User: The target is small ribosomal subunit protein bS6c from Florideophyceae.

Target sequence: MFLNTYEIVYILRPNTTEKVNLEIVSEYKNLIKKNGGYDICVQHRGRRHLSYNIKQYYDAIYVQMTFKGNGQMIGMIEKSMKFNEYIIRYLTTRQDKVIEPTITV

Starting nanobody, numbered sequentially: EVQLVESGGGVVQPGGSLRLSCAASGSNDPVLDRAWYRQAPGKQRELVALISINGSTDSADSVKGRFTISRVNAKDTVYLQMNSLRPEDTALYYCYMDIVRGGRVYDYWGQGTLVTVSS

Predicted complex (target, then binder):
Amino acid sequence: MFLNTYEIVYILRPNTTEKVNLEIVSEYKNLIKKNGGYDICVQHRGRRHLSYNIKQYYDAIYVQMTFKGNGQMIGMIEKSMKFNEYIIRYLTTRQDKVIEPTITV
Amino acid sequence: EVQLVESGGGVVQPGGSLRLSCAASGSNDPVLDRAWYRQAPGKQRELVALISINGSTDSADSVKGRFTISRVNAKDTVYLQMNSLRPEDTALYYCYMDIVRGGRVYDYWGQGTLVTVSS
């Protein structure tokens, strides 16, 4: 049985420092690793203007993370992100399954 | 170019200790995490211990209390202290580092150092 590919796009308060940004990347990447997830790719998409204000923020720092995992991992990540003071929004999507060999680790 | 060089592997009796070292070179990019993984014959590679960018450590349940990851220099050398070794700890041990370059995370692996625990 193949794991599913998930994408999480999360956005950070615009005043988030690089140190805090990287600590957040490390936190979620390590959560996935510890639970058997793999093929973790993280891409910063940069500072972008918000289509509407969120808590008086006009822009945010976008981070895209994709990985192989399951719904349990998604639940754990989203619960953690909900309580992270630097994350103002997050959106998880499941990508269509890709039928090909997957190289673990 | 990024290079990770492990050392310290060898043959040891059950109950013994070893200390693995991993030197990193070739990058000025920010380092996220350092870790040790292992792969026993016929098994999948598994996470053994990690030390995160903020200094937090964690380890697999199978080695908790016996293995300790540490970092002596901020970005250069990471150690795995392995105590109370068991035959099931026999594996090829890999050090791991990820960095951020141009907004992306890149993973790097060492060549591995063999640890054999035999009676």

Model: All structures and outcomes here are computed, not measured.

User: Do S52I and I53K together make a better or a worse binder?

Model: A far worse one, as predicted. In CDR2, Ser52 only grazes target Ser26 and Asn30, while Ile53 rests on target Leu22 and Glu23. The variant has no reliable pose, so crowding at 52 and lost hydrophobic packing at 53 are only possibilities.

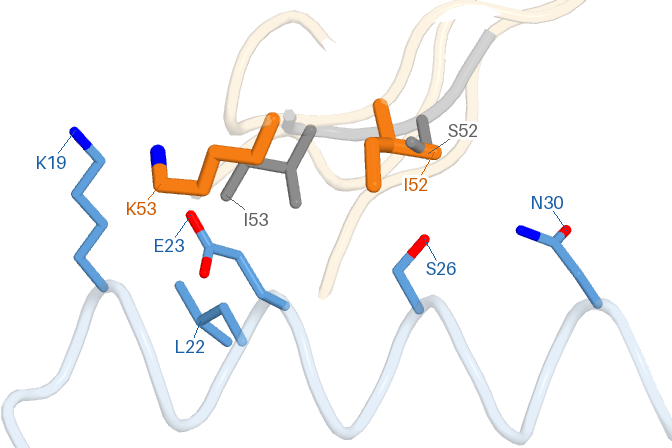
S52I and I53K near target Leu22, Glu23, Ser26 and Asn30, with old side chains gray, new ones orange and target residues blue. Dashes in these pictures mark polar contacts in a single prediction; the description keeps to bonds found in a majority of the models.

User: Might G103Q be expected to bind more poorly?

Model: No; binding should be similar. This CDR3 residue keeps its backbone pairing with target His44, trading a second hydrogen bond for packing there. Backbone pairing needs no particular side chain, which may explain the tolerance. The starting design remains the incumbent.

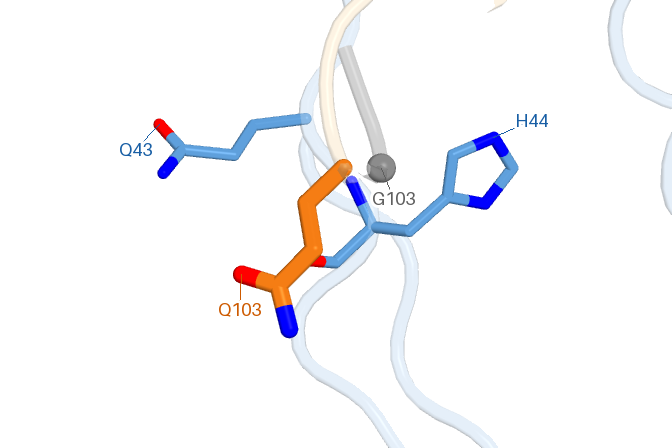
G103Q beside target Gln43 and His44.

User: How do D98W and V100L change binding?

Model: They are predicted to erode it severely. In CDR3, Asp98 forms salt bridges with target Lys29 and Lys33, and Val100 touches target Leu22. Tryptophan cannot supply that charge, but with two mutations and no trustworthy pose, the cause is uncertain.

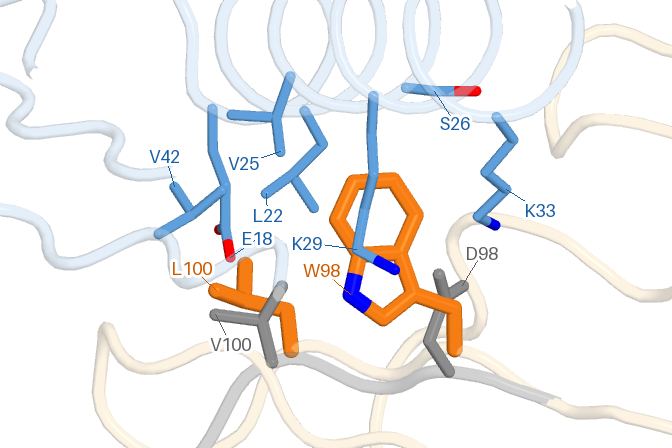
D98W and V100L, overlaid on the earlier pose, near target Leu22, Lys29 and Lys33.

User: Is the binder better or worse with L32A and Y96M?

Model: Worse, in the prediction. Shortening CDR1's Leu32 removes its packing on target Leu22. In CDR3, methionine lacks Tyr96's hydroxyl, loses the hydrogen bonds to target Lys29 and Lys33, and merely brushes the latter. The backbone bonds to target His44 also disappear, suggesting a wider loosening.

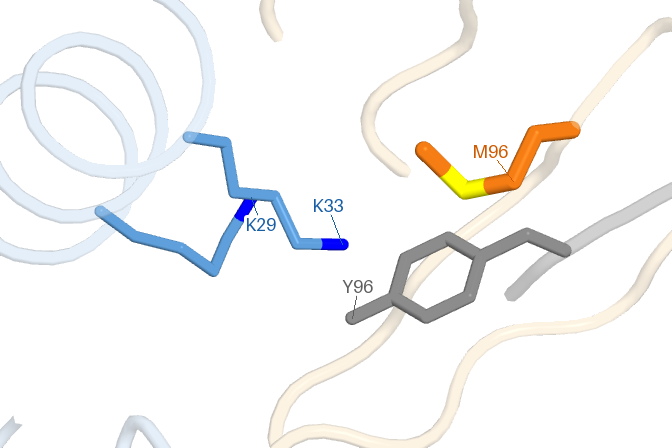
Y96M beside target Lys29 and Lys33.

User: Should V105M with D107W weaken binding?

Model: Yes, poorer binding is expected. Met105 preserves valine's packing on target Lys29 and Val42, and its backbone pairing with Val42. Trp107, also in CDR3, exchanges a salt bridge to Lys29 for contact with target Cys41, and binder Tyr96 loses its bond to Lys29. Those losses may matter, although binder Asp33 gains a bridge to that lysine.

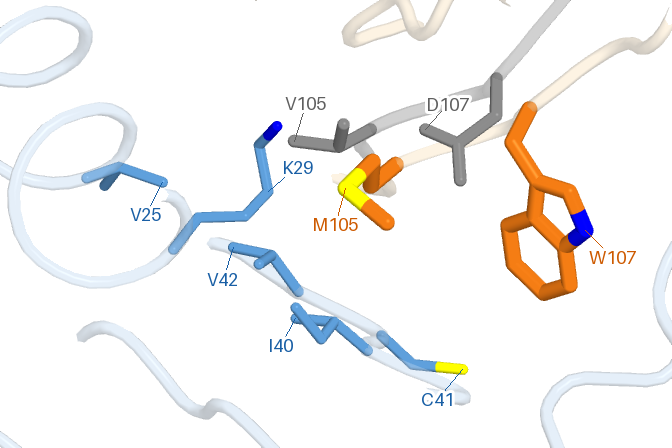
V105M and D107W near target Lys29, Cys41 and Val42.

User: What do L32F and D58I do to binding?

Model: They sharply reduce predicted binding. Leu32 lies against target Leu22, and CDR2's Asp58 packs and forms a salt bridge with target Lys34. One mutation adds bulk and the other removes charge, but no dependable pose emerges to distinguish their effects.

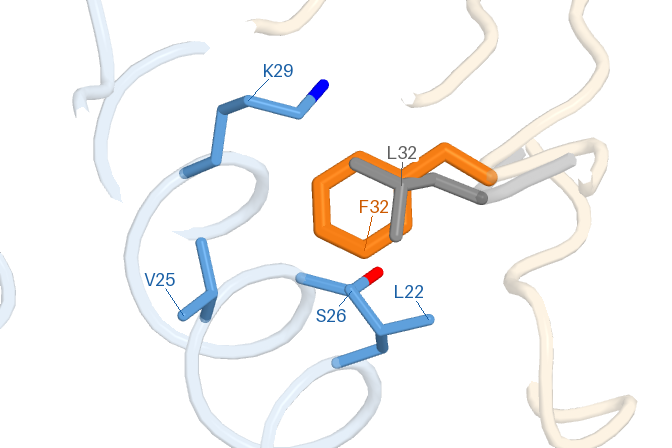
L32F near target Leu22, Val25, Ser26 and Lys29.

User: Do I53W and D107E give a better or a worse binder?

Model: A much worse one, computationally. Ile53 packs on target Leu22 and Glu23, and Asp107 pairs with target Lys29. Glutamate keeps the charge, so the bulky tryptophan is a plausible culprit, but the variant's placement is too uncertain to tell.

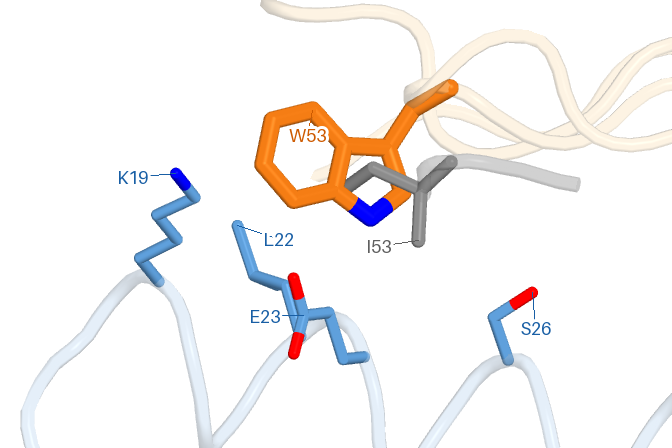
I53W near target Lys19, Leu22, Glu23 and Ser26.

User: Would N54S be expected to bind less well?

Model: No; it should be comparable. Both small polar side chains touch target Glu23 from CDR2, suggesting that asparagine offers nothing special here. Binder Gly103 loses one hydrogen bond to target His44 at little apparent cost. The incumbent stays.

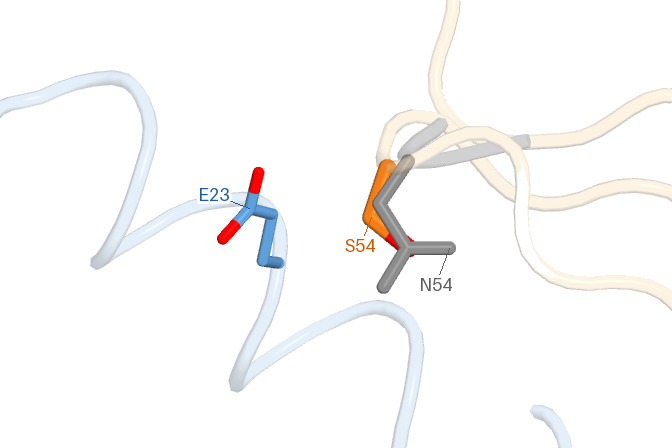
N54S beside target Glu23.

User: How does L32F combined with D33Q affect binding?

Model: Predicted binding drops steeply, with no reliable pose. These CDR1 mutations alter Leu32's contact with target Leu22 and Asp33's hydrogen bonds to target Ser26 and Asn30. Both variants containing Phe32 fare badly, hinting at limited room, though neither isolates it.

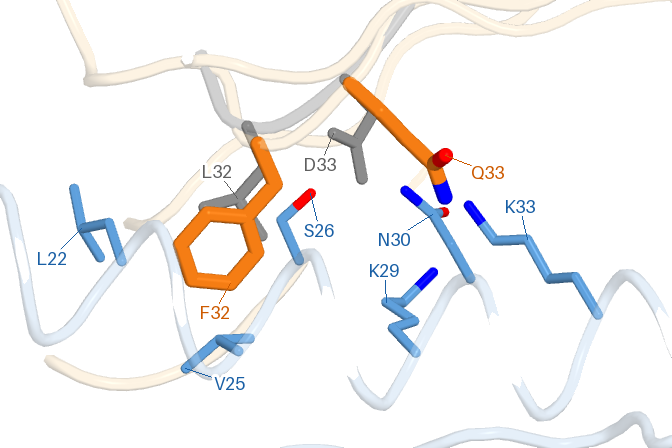
L32F and D33Q, overlaid on the earlier pose, near target Leu22, Ser26 and Asn30.

User: Does D58W alone make a better or a worse binder?

Model: A far better one, by prediction, and it becomes the incumbent. Tryptophan gives up the salt bridge to target Lys34 but still packs against it, and framework Leu47 gains contact with target Lys33. Lysine has a long hydrocarbon stem, and covering it with a broad ring may be worth more than an exposed charge pair.

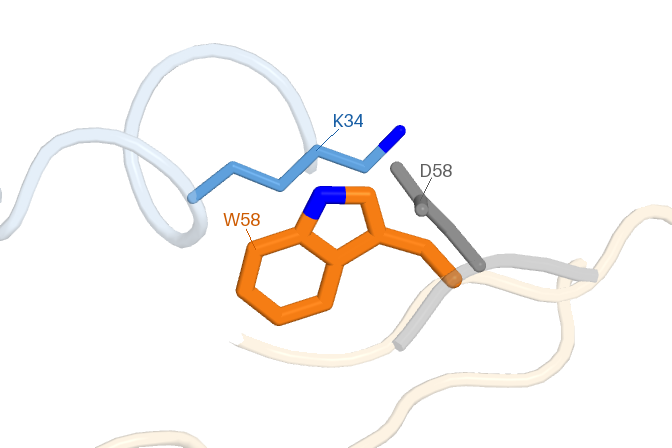
D58W beside target Lys34.

User: Might adding N54K and V105D weaken binding?

Model: No; this variant should bind better, and both mutations carry forward. Lys54 packs on target Glu23, which Asn54 only skims in the Trp58 design. Asp105 keeps the backbone pairing and packing with target Val42, hydrogen-bonds to target His44, and takes over binder Asp107's salt bridge to target Lys29. Binder Asp33 and Tyr96 each lose a hydrogen bond. Both new charges suit their neighbors, so either could contribute.

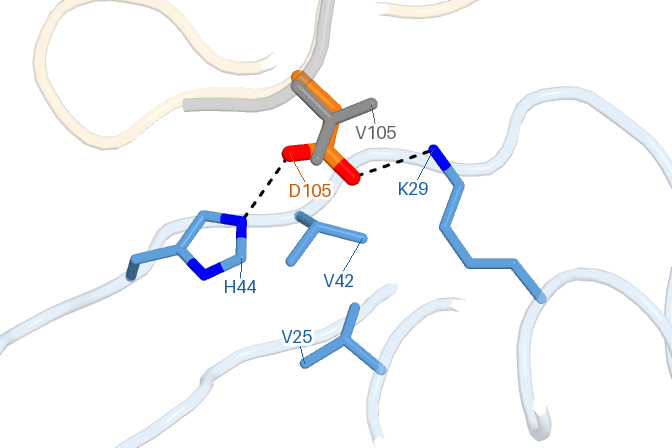
V105D among target Val25, Lys29, Val42 and His44.

User: What is the effect of D33S with G103E?

Model: They boost predicted binding, giving a new incumbent. Asp33's hydrogen bond to target Ser26 and salt bridge to target Lys33 give way to a serine hydrogen bond with Lys33. Binder Leu32 now bonds to Ser26 through its backbone, while Glu103 retains the backbone pairing with target His44. CDR1 may settle more comfortably, but the contacts do not clearly explain the gain.

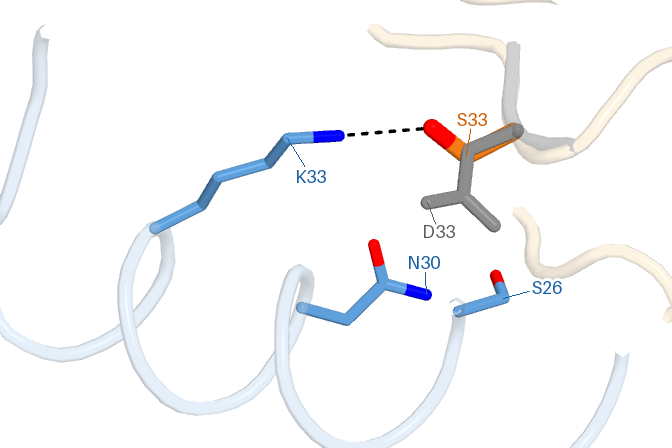
D33S near target Ser26, Asn30 and Lys33.

User: Is D105H better or worse?

Model: Neither; predicted binding stays comparable, and Asp105 is kept. Histidine loses the salt bridge and the backbone pairing with target Val42, yet packs on Val42 and hydrogen-bonds to target Lys29 and His44. Polar contacts may therefore serve here without a negative charge.

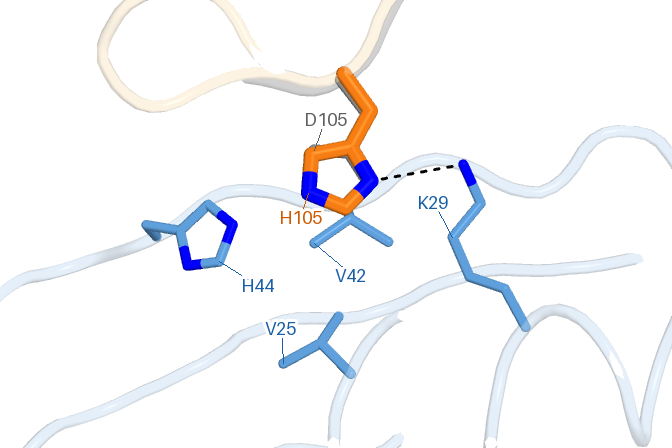
D105H among target Val25, Lys29, Val42 and His44.

User: Should D98N bind more poorly?

Model: Yes, far poorer binding is expected. Salt bridges to target Lys29 and Lys33 dwindle to a hydrogen bond with Lys29. Asparagine is nearly the same shape as aspartate, so this single mutation points strongly to the charge as what matters.

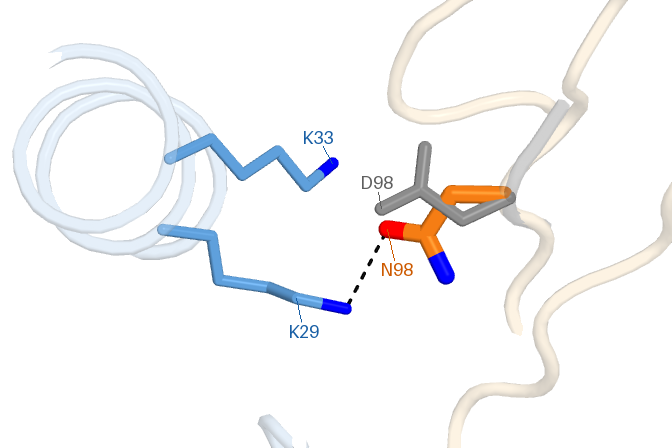
D98N beside target Lys29 and Lys33.

User: How do K54F and W58N alter binding?

Model: They erode it heavily in the prediction, leaving no credible pose. Phenylalanine removes the positive charge beside target Glu23, and asparagine removes the ring against target Lys34. Losing Trp58 probably hurts, given its earlier benefit, but Phe54 may too.

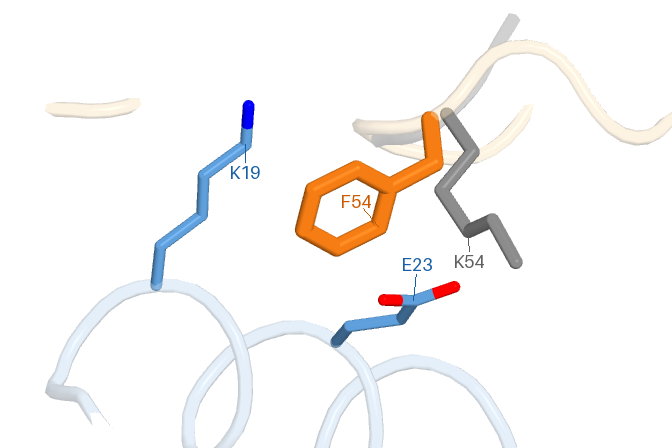
K54F near target Lys19 and Glu23.

User: Do L32D and D105W yield a better or a worse binder?

Model: A worse one, as modelled. Asp32 hydrogen-bonds to target Ser26 but loses leucine's hydrophobic contact with target Leu22. Trp105 spreads across target Leu22, Val25, Lys29, Val42 and His44, while giving up aspartate's salt bridge and hydrogen bonds. The broader packing apparently cannot offset the combined losses.

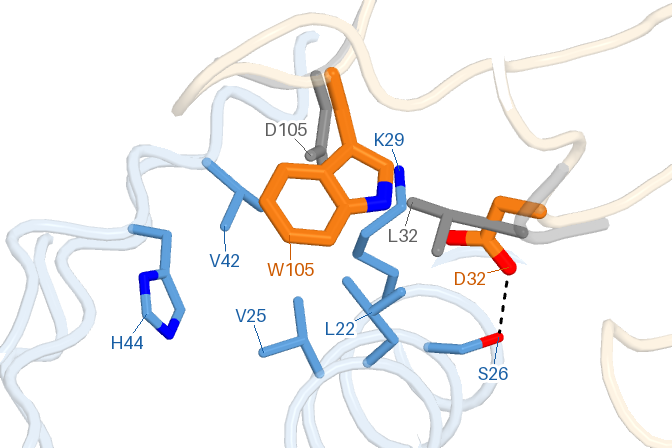
L32D and D105W near target Leu22, Ser26, Lys29, Val42 and His44.

User: Which design is best overall, and what does this target want?

Model: The incumbent, carrying D33S, N54K, D58W, G103E and V105D, has a confidently modelled interface and is predicted to bind far better than the start.

Final sequence: EVQLVESGGGVVQPGGSLRLSCAASGSNDPVLSRAWYRQAPGKQRELVALISIKGSTWSADSVKGRFTISRVNAKDTVYLQMNSLRPEDTALYYCYMDIVRGERDYDYWGQGTLVTVSS

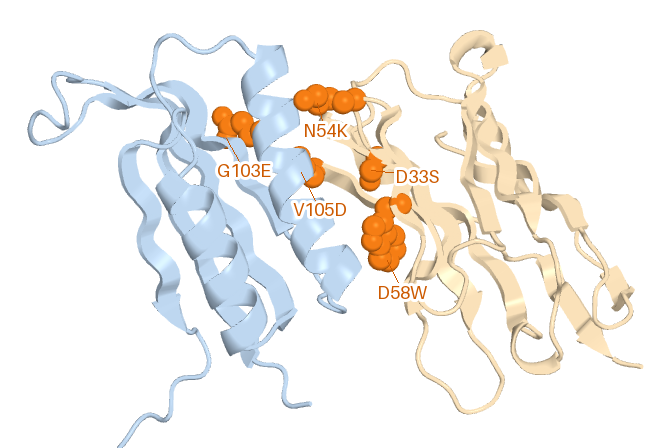
The final complex, with the target pale blue, the binder pale orange and the changed side chains as orange spheres.

The predictions favor a binder that engages the target's helical lysines through both charge and packing. The clearest preferences are a negative charge at binder position 98, bridging target Lys29 and Lys33, and tryptophan at 58 against target Lys34. Binder Tyr96 and Ser33 add hydrogen bonds to Lys33.

Around target Leu22 and Glu23, they favor keeping the binder's medium-sized hydrophobic Leu32, Ile53 and Val100, with a polar or positive residue at 54, though this rests mostly on paired mutations. Along the target strand, binder positions 103 and 105 pair by backbone with His44 and Val42. Position 103 tolerates glycine, glutamine or glutamate, and 105 suits aspartate or histidine.

Above all, they argue against neutralizing binder Asp98. More tentatively, they disfavor aromatic bulk at 32 or 53, and small or charged replacements for Leu32.